# A nanobody against a clostridial sporulation protein

A binding site made of strands and loops poses two chemical problems at once. Its nonpolar side chains need a partner shaped to cover them, while its exposed backbone groups need hydrogen bonds to replace those they make with water. The target here, a sporulation protein from Clostridia (possibly a single domain of it), presents such a surface to a nanobody. All structures and binding outcomes in this document are computational predictions, not measurements.

Target sequence: MREIVRDTALELELPAYVVYDMPHIELDGDRRILFERHHGILEYNDTRICIAARDTVVCIDGSGLRLCAMNATELSVAGEIESIVFEKRKSGG

Starting nanobody: DVQLQESGGGLVQAGGSLRLSCAASGSIDSFIIVGWWRQAPGKEREFVARIFQGGTKNLADSVKGRFTISIDSAENTLALQMNRLKPEDTAVYYCFAQNEREYWGQGTQVTVSS

Predicted complex (target, then binder):
């Protein structure tokens, strides 16, 4: 099935997260993150959660961190968030 | 209230295999995280393996390639297949499940003899 979105990129400007499977991240202050289009969780504990995305890894550091919801495309993290770092995905994993 | 019950522990020779099971009183598919932790005498409880809702799995480096974690939705159980067991795998193994709260089983003893 051809992606209609790619065919329309020539004349329409769609948000990058729609066209290229980029993560979409929403923050409610420093207490909650909604993460869309994740590619899974690489690291998980109460002080650090690392979430894979297509071209990057998003690492959240803080305290009391926990997943509140998760499905194949979306996840939600709650806790006291101290930092969010975007790292390039390493060759070979 | 969720109750978790482990089974399948026992005594096994090094190089052998065991399969642990965890039965849940609620639907195991309803949890955001299910998994296994272990505690050896005199040590802190340590992570072994988990499955996130959506299917992603994490395993501790010390067990990668030897242990496999899986869910049997029809039986409503979480399983840990442990192969090529080593004496350092000796511990009490705990089933773990999380939604808004964390739930722990009572533990099952695994002893690996040389």
């Amino acid at each position: 099935m051809r992606e209609i979105v790619r065919d329309t990129a020539l004349e329409l400007e769609l948000p990058a997260y729609v066209v290229y499977d980029m993560p979409h991240i929403e923050l409610d202050g420093d207490r909650r993150i909604l993460f869309e289009r994740h590619h899974g969780i690489l690291e998980y504990n109460d002080t650090r959660i690392c979430i894979a995305a297509r071209d990057t890894v998003v690492c959240i550091d803080g305290s009391g961190l926990r997943l509140c919801a998760m499905n194949a495309t979306e996840l939600s993290v709650a806790g006291e968030i101290e930092s969010i770092v975007f790292e390039k995905r390493k060759s070979g994993g | 209230d969720v109750q978790l019950q482990e089974s399948g522990g026992g005594l096994v020779q090094a190089g052998g295999s065991l399969r642990l099971s965890c039965a849940a009183s609620g639907s195991i598919d309803s949890f955001i995280i299910v998994g296994w932790w272990r505690q050896a005498p005199g040590k802190e409880r340590e992570f072994v393996a988990r499955i996130f809702q959506g299917g992603t799995k994490n395993l501790a480096d010390s067990v990668k390639g030897r242990f496999t974690i899986s869910i049997d939705s029809a039986e409503n159980t979480l399983a840990l297949q442990m192969n090529r067991l080593k004496p350092e795998d000796t511990a009490v193994y705990y089933c773990f499940a999380q939604n808004e709260r964390e739930y722990w089983g009572q533990g099952t003893q695994v002893t690996v003899s040389s």

Residues are numbered sequentially along each chain, not by an antibody scheme. The site includes target Leu42, Tyr44 and Arg66 through Met70 in strands, and His38, Gly40, Ile41, Asn71 and Ala72 in loops. The nanobody meets it with all three binding loops: Ile32 and Ile33 in CDR1; Arg50, Phe52, Gln53, Thr56 and Asn58 in CDR2; and Gln98 in CDR3. Each round applies changes chosen by a script to the baseline, the best design so far, and is judged against it.

1. I32M+F52L is disfavored by the calculation. In the baseline, binder Ile32 rests on target Leu67, Cys68 and Ala69, while the ring of binder Phe52 lies among target Ile41, Tyr44, Leu67 and Met70. The variant cannot be placed reliably on the target. Both new side chains are hydrophobic, which suggests that shape matters too, though either change could be responsible. The starting design remains the baseline.

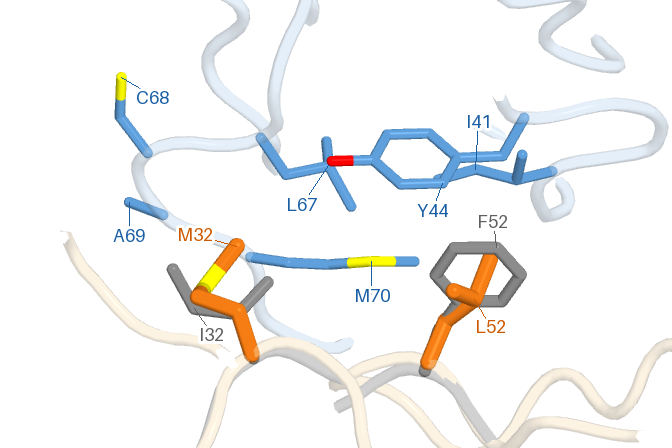
I32M+F52L overlaid on the earlier pose near target Ile41, Tyr44 and Leu67 through Met70, with old side chains gray, new ones orange and target residues blue. Each close-up shows one of several predicted models, with close polar atoms joined by dashes; some don't hold up in repeat predictions, and the text doesn't count them.

2. F52I gives a predicted loss. The binder's phenylalanine bridges two segments of the target, one carrying Ile41 and Tyr44, the other Leu67 and Met70, and with isoleucine no dependable binding mode emerges. This single change points to a need for the broad, flat ring, whose reach a shorter, branched side chain probably cannot match. Phe52 stays.

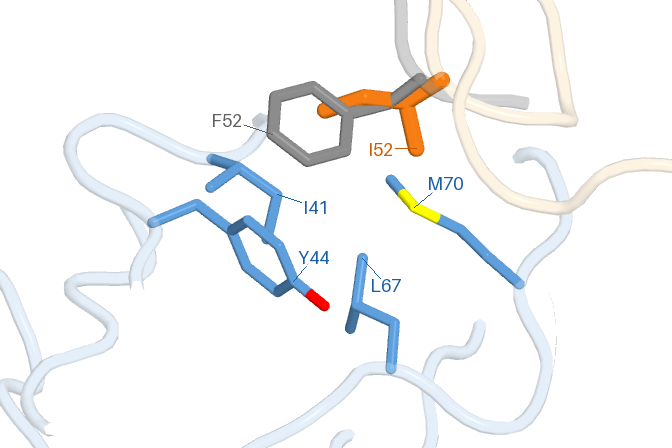
F52I among target Ile41, Tyr44, Leu67 and Met70.

3. With Q53I, the modelled interaction gets weaker. Binder Gln53 leans on target Met70, so a hydrophobic replacement looks reasonable, yet the variant's position becomes uncertain. Isoleucine branches close to the backbone and may crowd Met70 or strain the CDR2 loop. The change is discarded.

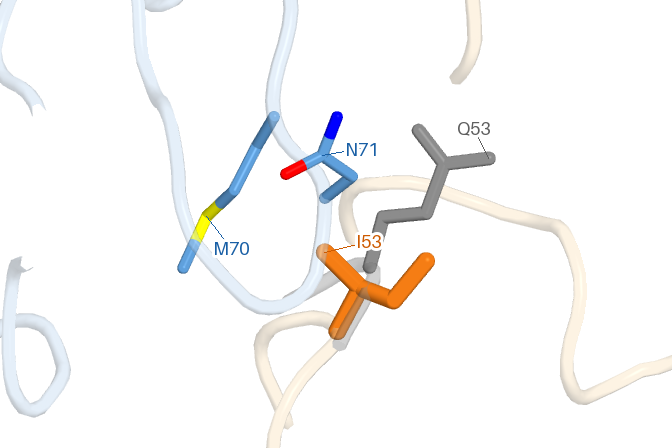
Q53I beside target Met70 and Asn71.

4. G54D+N58M is favored by the calculation and becomes the baseline. Binder Gly54 only grazes target Asn71 and Ala72, whereas Asp54 settles against His38 and Met70. At binder position 58, a hydrogen bond to the backbone of target Ile41 is exchanged for methionine packing along Ile41, Leu42, Glu43 and Tyr44. Both changes add contact surface, and a carboxylate is a plausible neighbor for histidine, but their contributions cannot be separated.

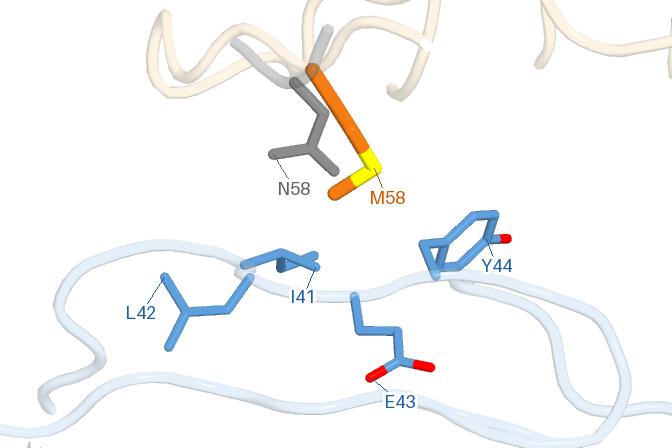
N58M alongside target Ile41, Leu42, Glu43 and Tyr44.

5. I32L leaves computed binding about the same. Leucine keeps this CDR1 position on target Leu67, Cys68 and Ala69 and extends it to Met70, while binder Gln53 loses its own contact with Met70. One contact may simply offset the other. The baseline retains Ile32.

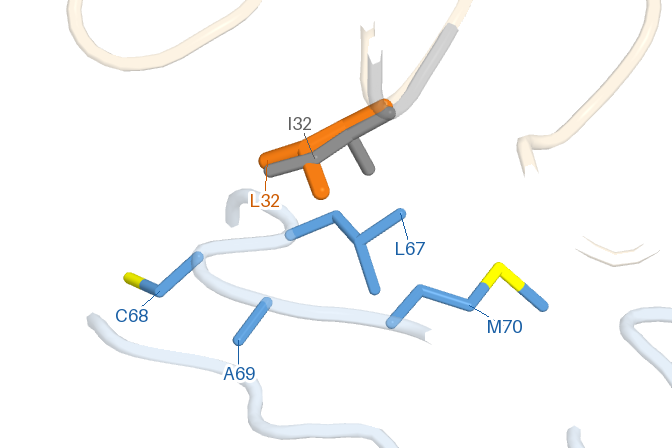
I32L against target Leu67, Cys68, Ala69 and Met70.

6. Q53S+T56L produces a large predicted loss. Before these CDR2 changes, Gln53 touches target Met70 and Thr56 merely skims target Gly40 and Ile41. Afterward there is no well-defined complex. Leucine may be too bulky beside that target loop, or serine may be a poor partner for methionine. Neither is tested alone, and neither is kept.

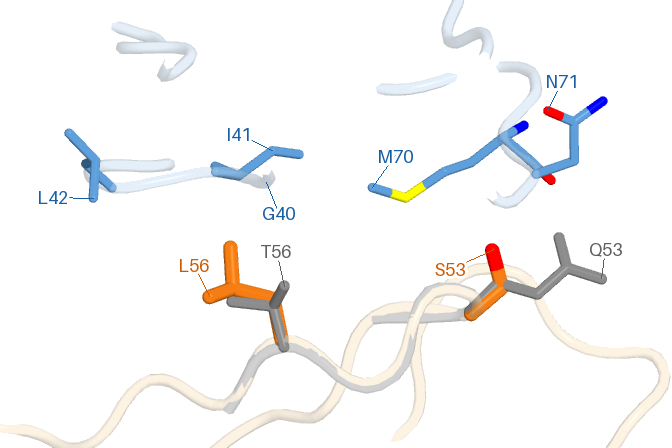
Q53S+T56L overlaid on the earlier pose, with target Gly40, Ile41, Leu42, Met70 and Asn71.

7. R50S+F52I is predicted to be severely damaging. Binder Arg50 and Phe52 both lie against target Tyr44, and with both shortened the nanobody has no clear placement. Arginine offers an aromatic ring a long chain and a flat guanidinium group, which serine lacks. However, F52I is already unfavorable alone, so the cost of losing Arg50 is unknown. The baseline stands.

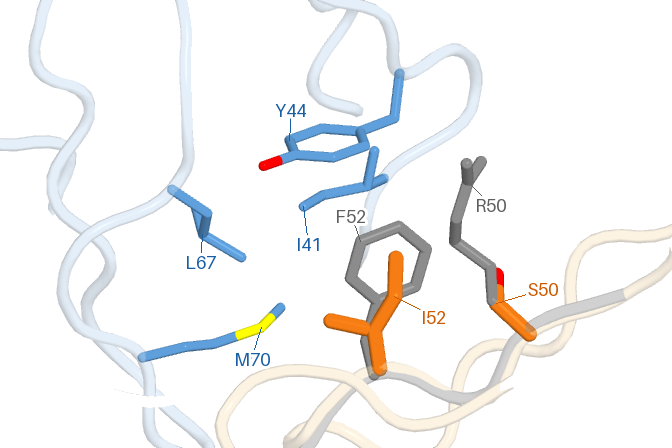
R50S+F52I superimposed on the earlier pose among target Ile41, Tyr44, Leu67 and Met70.

8. With I33R+D54E, computed binding goes down sharply. Binder Ile33 supplies a nonpolar contact with target Tyr44, and binder Asp54 fits against target His38 and Met70. The variant's contacts cannot be read with confidence. Arginine may bring a charge into a partly buried spot, while glutamate keeps the charge of aspartate but may carry it too far out. The pair is dropped.

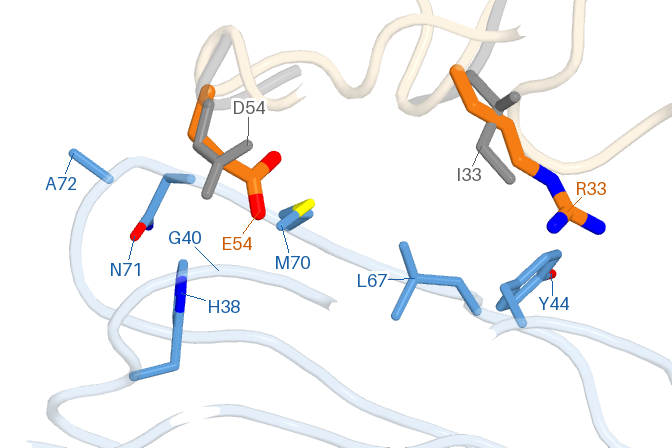
I33R+D54E overlaid on the earlier pose, near target residues including His38, Tyr44, Leu67 and Met70.

9. The calculation strongly disfavors D54R+T56V. A long cation replaces the binder's short acid beside target His38 and Met70, and binder position 56 loses its hydroxyl near target Gly40 and Ile41. No reliable arrangement is found. Arginine is the more drastic substitution, since valine and threonine are similar in shape, but that is chemical inference only. Both changes are set aside.

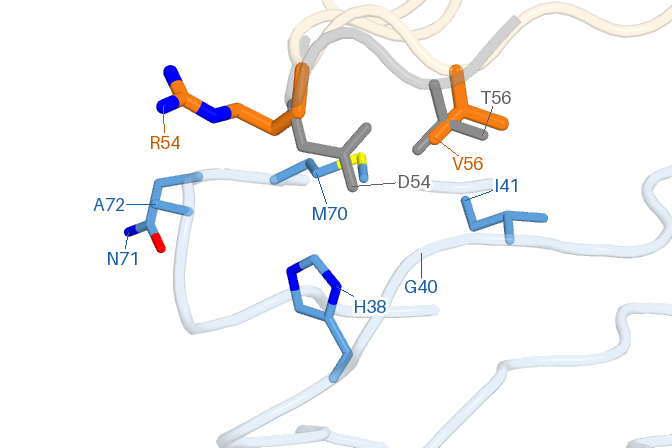
D54R+T56V with target His38, Gly40, Ile41 and Met70 through Ala72.

10. E100Q is predicted to be tolerated, with no clear gain or loss. Glu100, in the binder's CDR3, has no persistent contact with the target, and Gln100 only brushes target Cys68. The charge appears to matter little at this peripheral position. The baseline keeps Glu100.

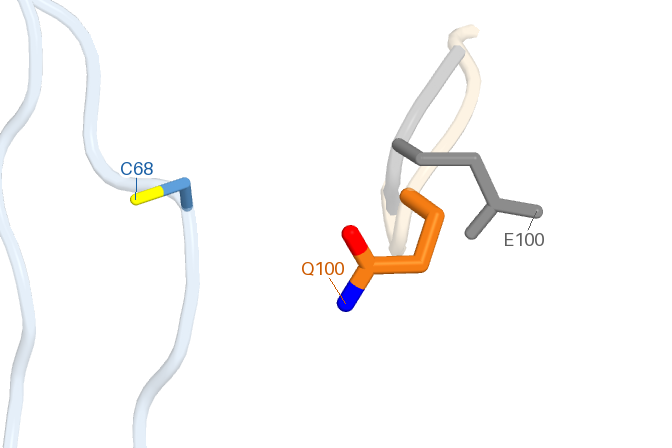
E100Q near target Cys68.

11. F52P+E100D makes the modelled interaction much weaker. Proline removes the binder's aromatic ring from target Ile41, Tyr44, Leu67 and Met70 and also constrains the CDR2 backbone, and the binding geometry becomes uncertain. Since binder Glu100 makes no lasting contact, proline is the likelier cause, although aspartate is not tested separately. Neither change is carried forward.

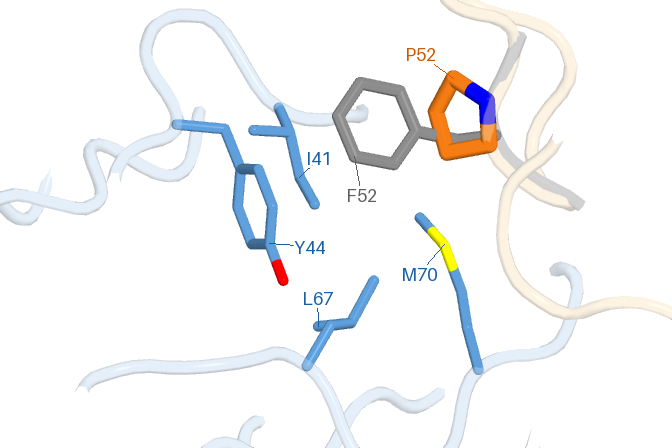
F52P superimposed on the earlier pose among target Ile41, Tyr44, Leu67 and Met70.

12. Q53A brings a predicted gain and enters the baseline. Alanine still touches target Met70, and elsewhere binder Asn99 gains a backbone hydrogen bond to target Arg66. A methyl group seems sufficient at position 53, and trimming the glutamine may let the nanobody seat itself better. That reading also fits the predicted loss with the bulkier isoleucine in round 3.

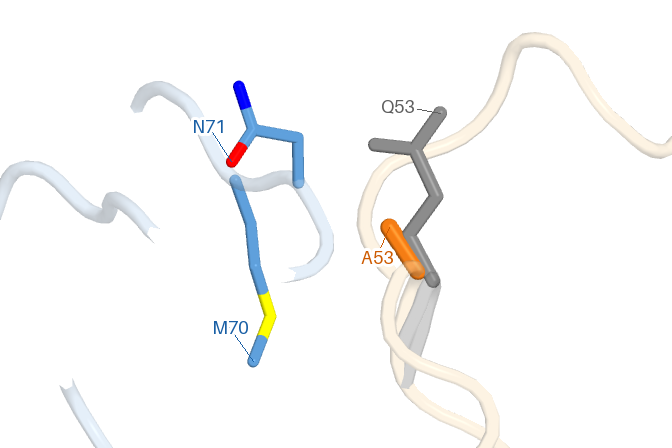
Q53A beside target Met70 and Asn71.

13. With I32L+M58N, computed binding goes up, and both changes are kept. Binder Leu32 adds target Met70 to the contacts with Leu67, Cys68 and Ala69. Binder position 58 gives up packing against target Ile41, Glu43 and Tyr44 and recovers its hydrogen bond to the Ile41 backbone, while binder Arg50 regains contact with Tyr44. Leucine, neutral in round 5, may be more useful now that position 53 is small, or the restored hydrogen bond may supply the gain. Either way, Met58 is dispensable here despite having arrived in a favored pair.

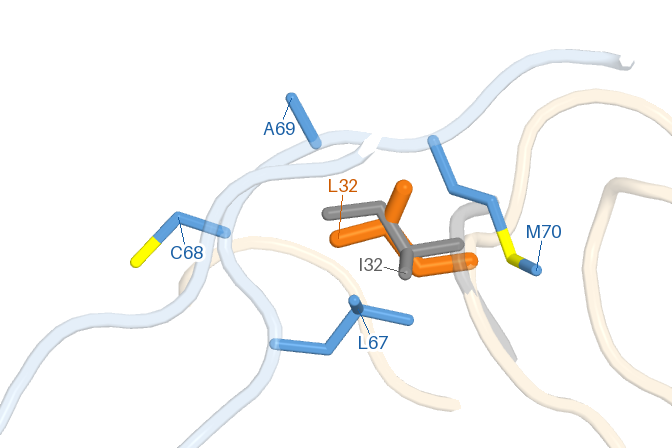
I32L against the target strand from Leu67 to Met70.

14. F52K+D54V leads to a steep predicted loss. Lysine puts a flexible, charged chain where binder Phe52 covers target Ile41, Tyr44 and Met70, and valine removes the binder's carboxylate beside target His38 and Met70. The calculation settles on no convincing complex. Burying a charge among nonpolar groups is usually costly, though valine may also contribute. The baseline is unchanged.

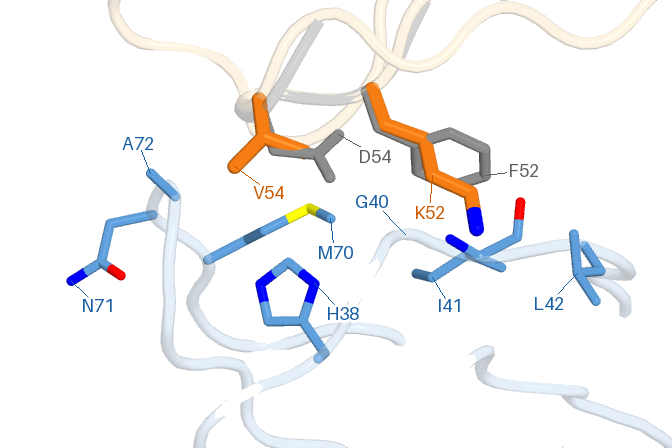
F52K+D54V overlaid on the earlier pose, near target residues including His38, Ile41 and Met70.

15. F52W+T56M is heavily disfavored by the calculation. Both binder side chains grow, one at the patch formed by target Ile41, Tyr44 and Met70, the other at the fringe of target Gly40 and Ile41, and the placement is no longer trustworthy. Tryptophan preserves aromatic character, so crowding at one or both positions is a reasonable explanation. The pair is rejected.

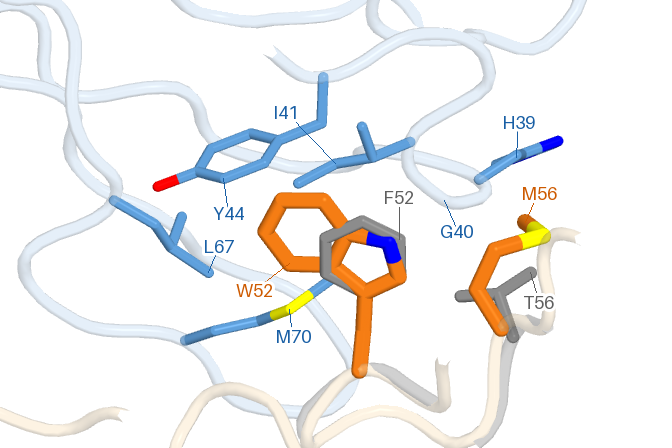
F52W+T56M superimposed on the earlier pose, with target His39, Gly40, Ile41, Tyr44, Leu67 and Met70.

16. After L32V+A53N, the modelled interaction gets far weaker. Binder Leu32 lies along target Leu67 through Met70, and binder Ala53 meets the same methionine. The variant yields no dependable contacts to compare. Valine may fall short of Met70, while asparagine brings a larger, polar group up to it. Leu32 and Ala53 remain.

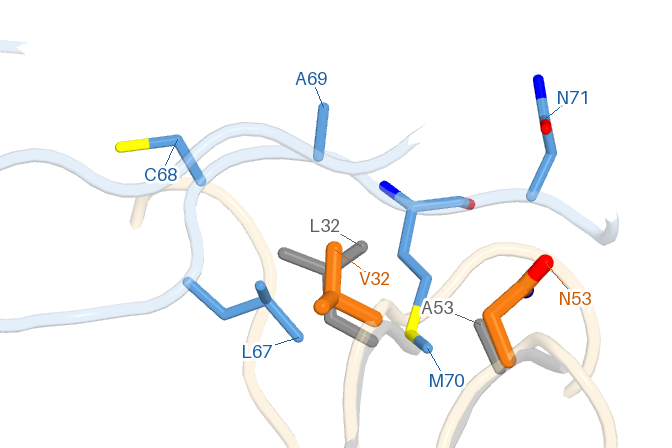
L32V+A53N along target Leu67 through Asn71.

17. T56G+Q98Y is predicted to be advantageous and forms the new baseline. Binder Thr56 has only glancing contact with target Gly40 and Ile41, and glycine has none that persists. Binder Gln98, which hydrogen bonds to the backbone of target Leu67 in the starting design, by now only grazes Tyr44, Arg66 and Leu67. Tyr98 restores a bond to that backbone, perhaps because its rigid ring holds a hydroxyl farther out. Glycine may also relax CDR2, so the credit cannot be assigned.

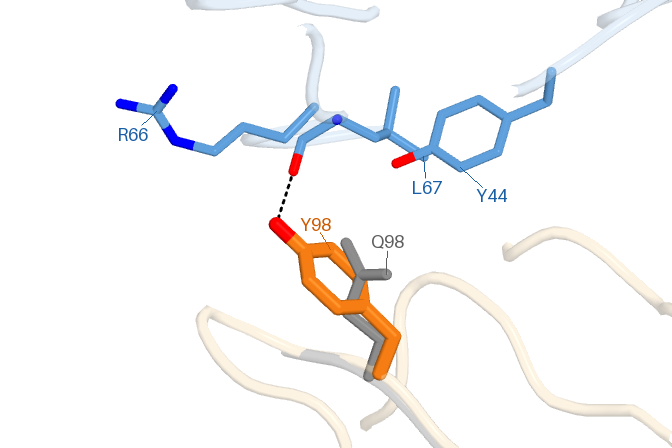
Q98Y near target Tyr44, Arg66 and Leu67.

18. D54W+Y98F sends computed binding far down. A bulky indole replaces binder Asp54 against target His38 and Met70, and phenylalanine lacks the hydroxyl through which binder Tyr98 presumably bonds to the backbone of target Leu67. The nanobody's position is left unresolved. Crowding, a lost hydrogen bond or both could account for this, and the baseline holds.

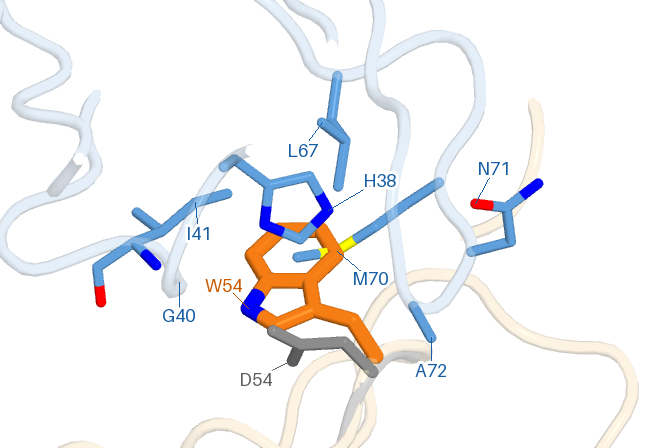
D54W overlaid on the earlier pose, near target residues including His38, Met70, Asn71 and Ala72.

19. L32I+D54G, a return to two starting residues, gives a predicted loss. Binder Ile32 keeps target Leu67, Cys68 and Ala69 but no longer reaches Met70. Binder Gly54 gives up target His38 and Met70 for faint contact with Asn71 and Ala72. Although binder Phe52 regains target Leu67, this apparently does not make up for the thinner coverage of Met70 and His38. Neither reversal is kept.

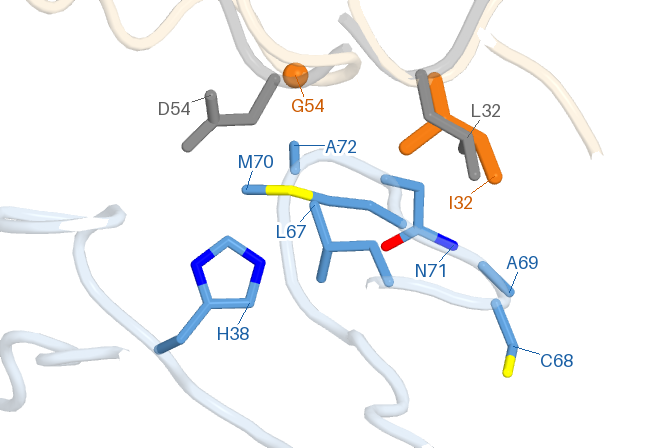
L32I+D54G with target His38 and Leu67 through Ala72.

The best design overall is the baseline from round 17, which differs from the start by I32L+Q53A+G54D+T56G+Q98Y. Its computed binding is far better than that of the starting nanobody, and its interface is predicted with confidence.

Final nanobody: DVQLQESGGGLVQAGGSLRLSCAASGSIDSFLIVGWWRQAPGKEREFVARIFADGGKNLADSVKGRFTISIDSAENTLALQMNRLKPEDTAVYYCFAYNEREYWGQGTQVTVSS

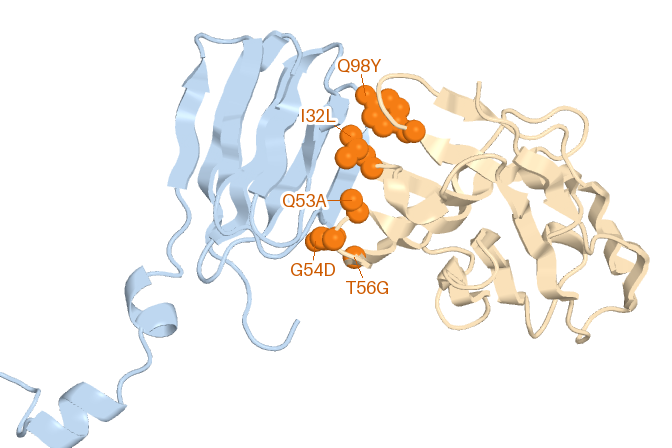
The whole final complex, with the target pale blue, the binder pale orange and the side chains that differ from the start as orange spheres.

For this target, the predictions favor closely fitted nonpolar contacts supported by hydrogen bonds to the target backbone. Binder position 52 calls for phenylalanine, spanning target Ile41, Tyr44 and Met70. Every variant that replaces it is disfavored, though only isoleucine is tested alone. Around target Met70, the preferred binder residues are leucine at 32, a small alanine at 53 and a short, acidic aspartate at 54, which also meets target His38. Binder Ile33 adds nonpolar cover for target Tyr44 and Leu67.

The favored polar side chains are those that reach the target's main chain: binder Arg50 to Tyr44, Asn58 to Ile41 and Tyr98 to Leu67. Binder position 56 can do without a side chain, and position 100 accepts glutamate or glutamine. The predictions argue against losing the ring at 52 or placing branched bulk at 53. Less directly, because the evidence comes from paired changes, they also discourage positive charge at 33 or 52, longer or hydrophobic residues at 54, large side chains at 56 and removal of the hydroxyl at 98.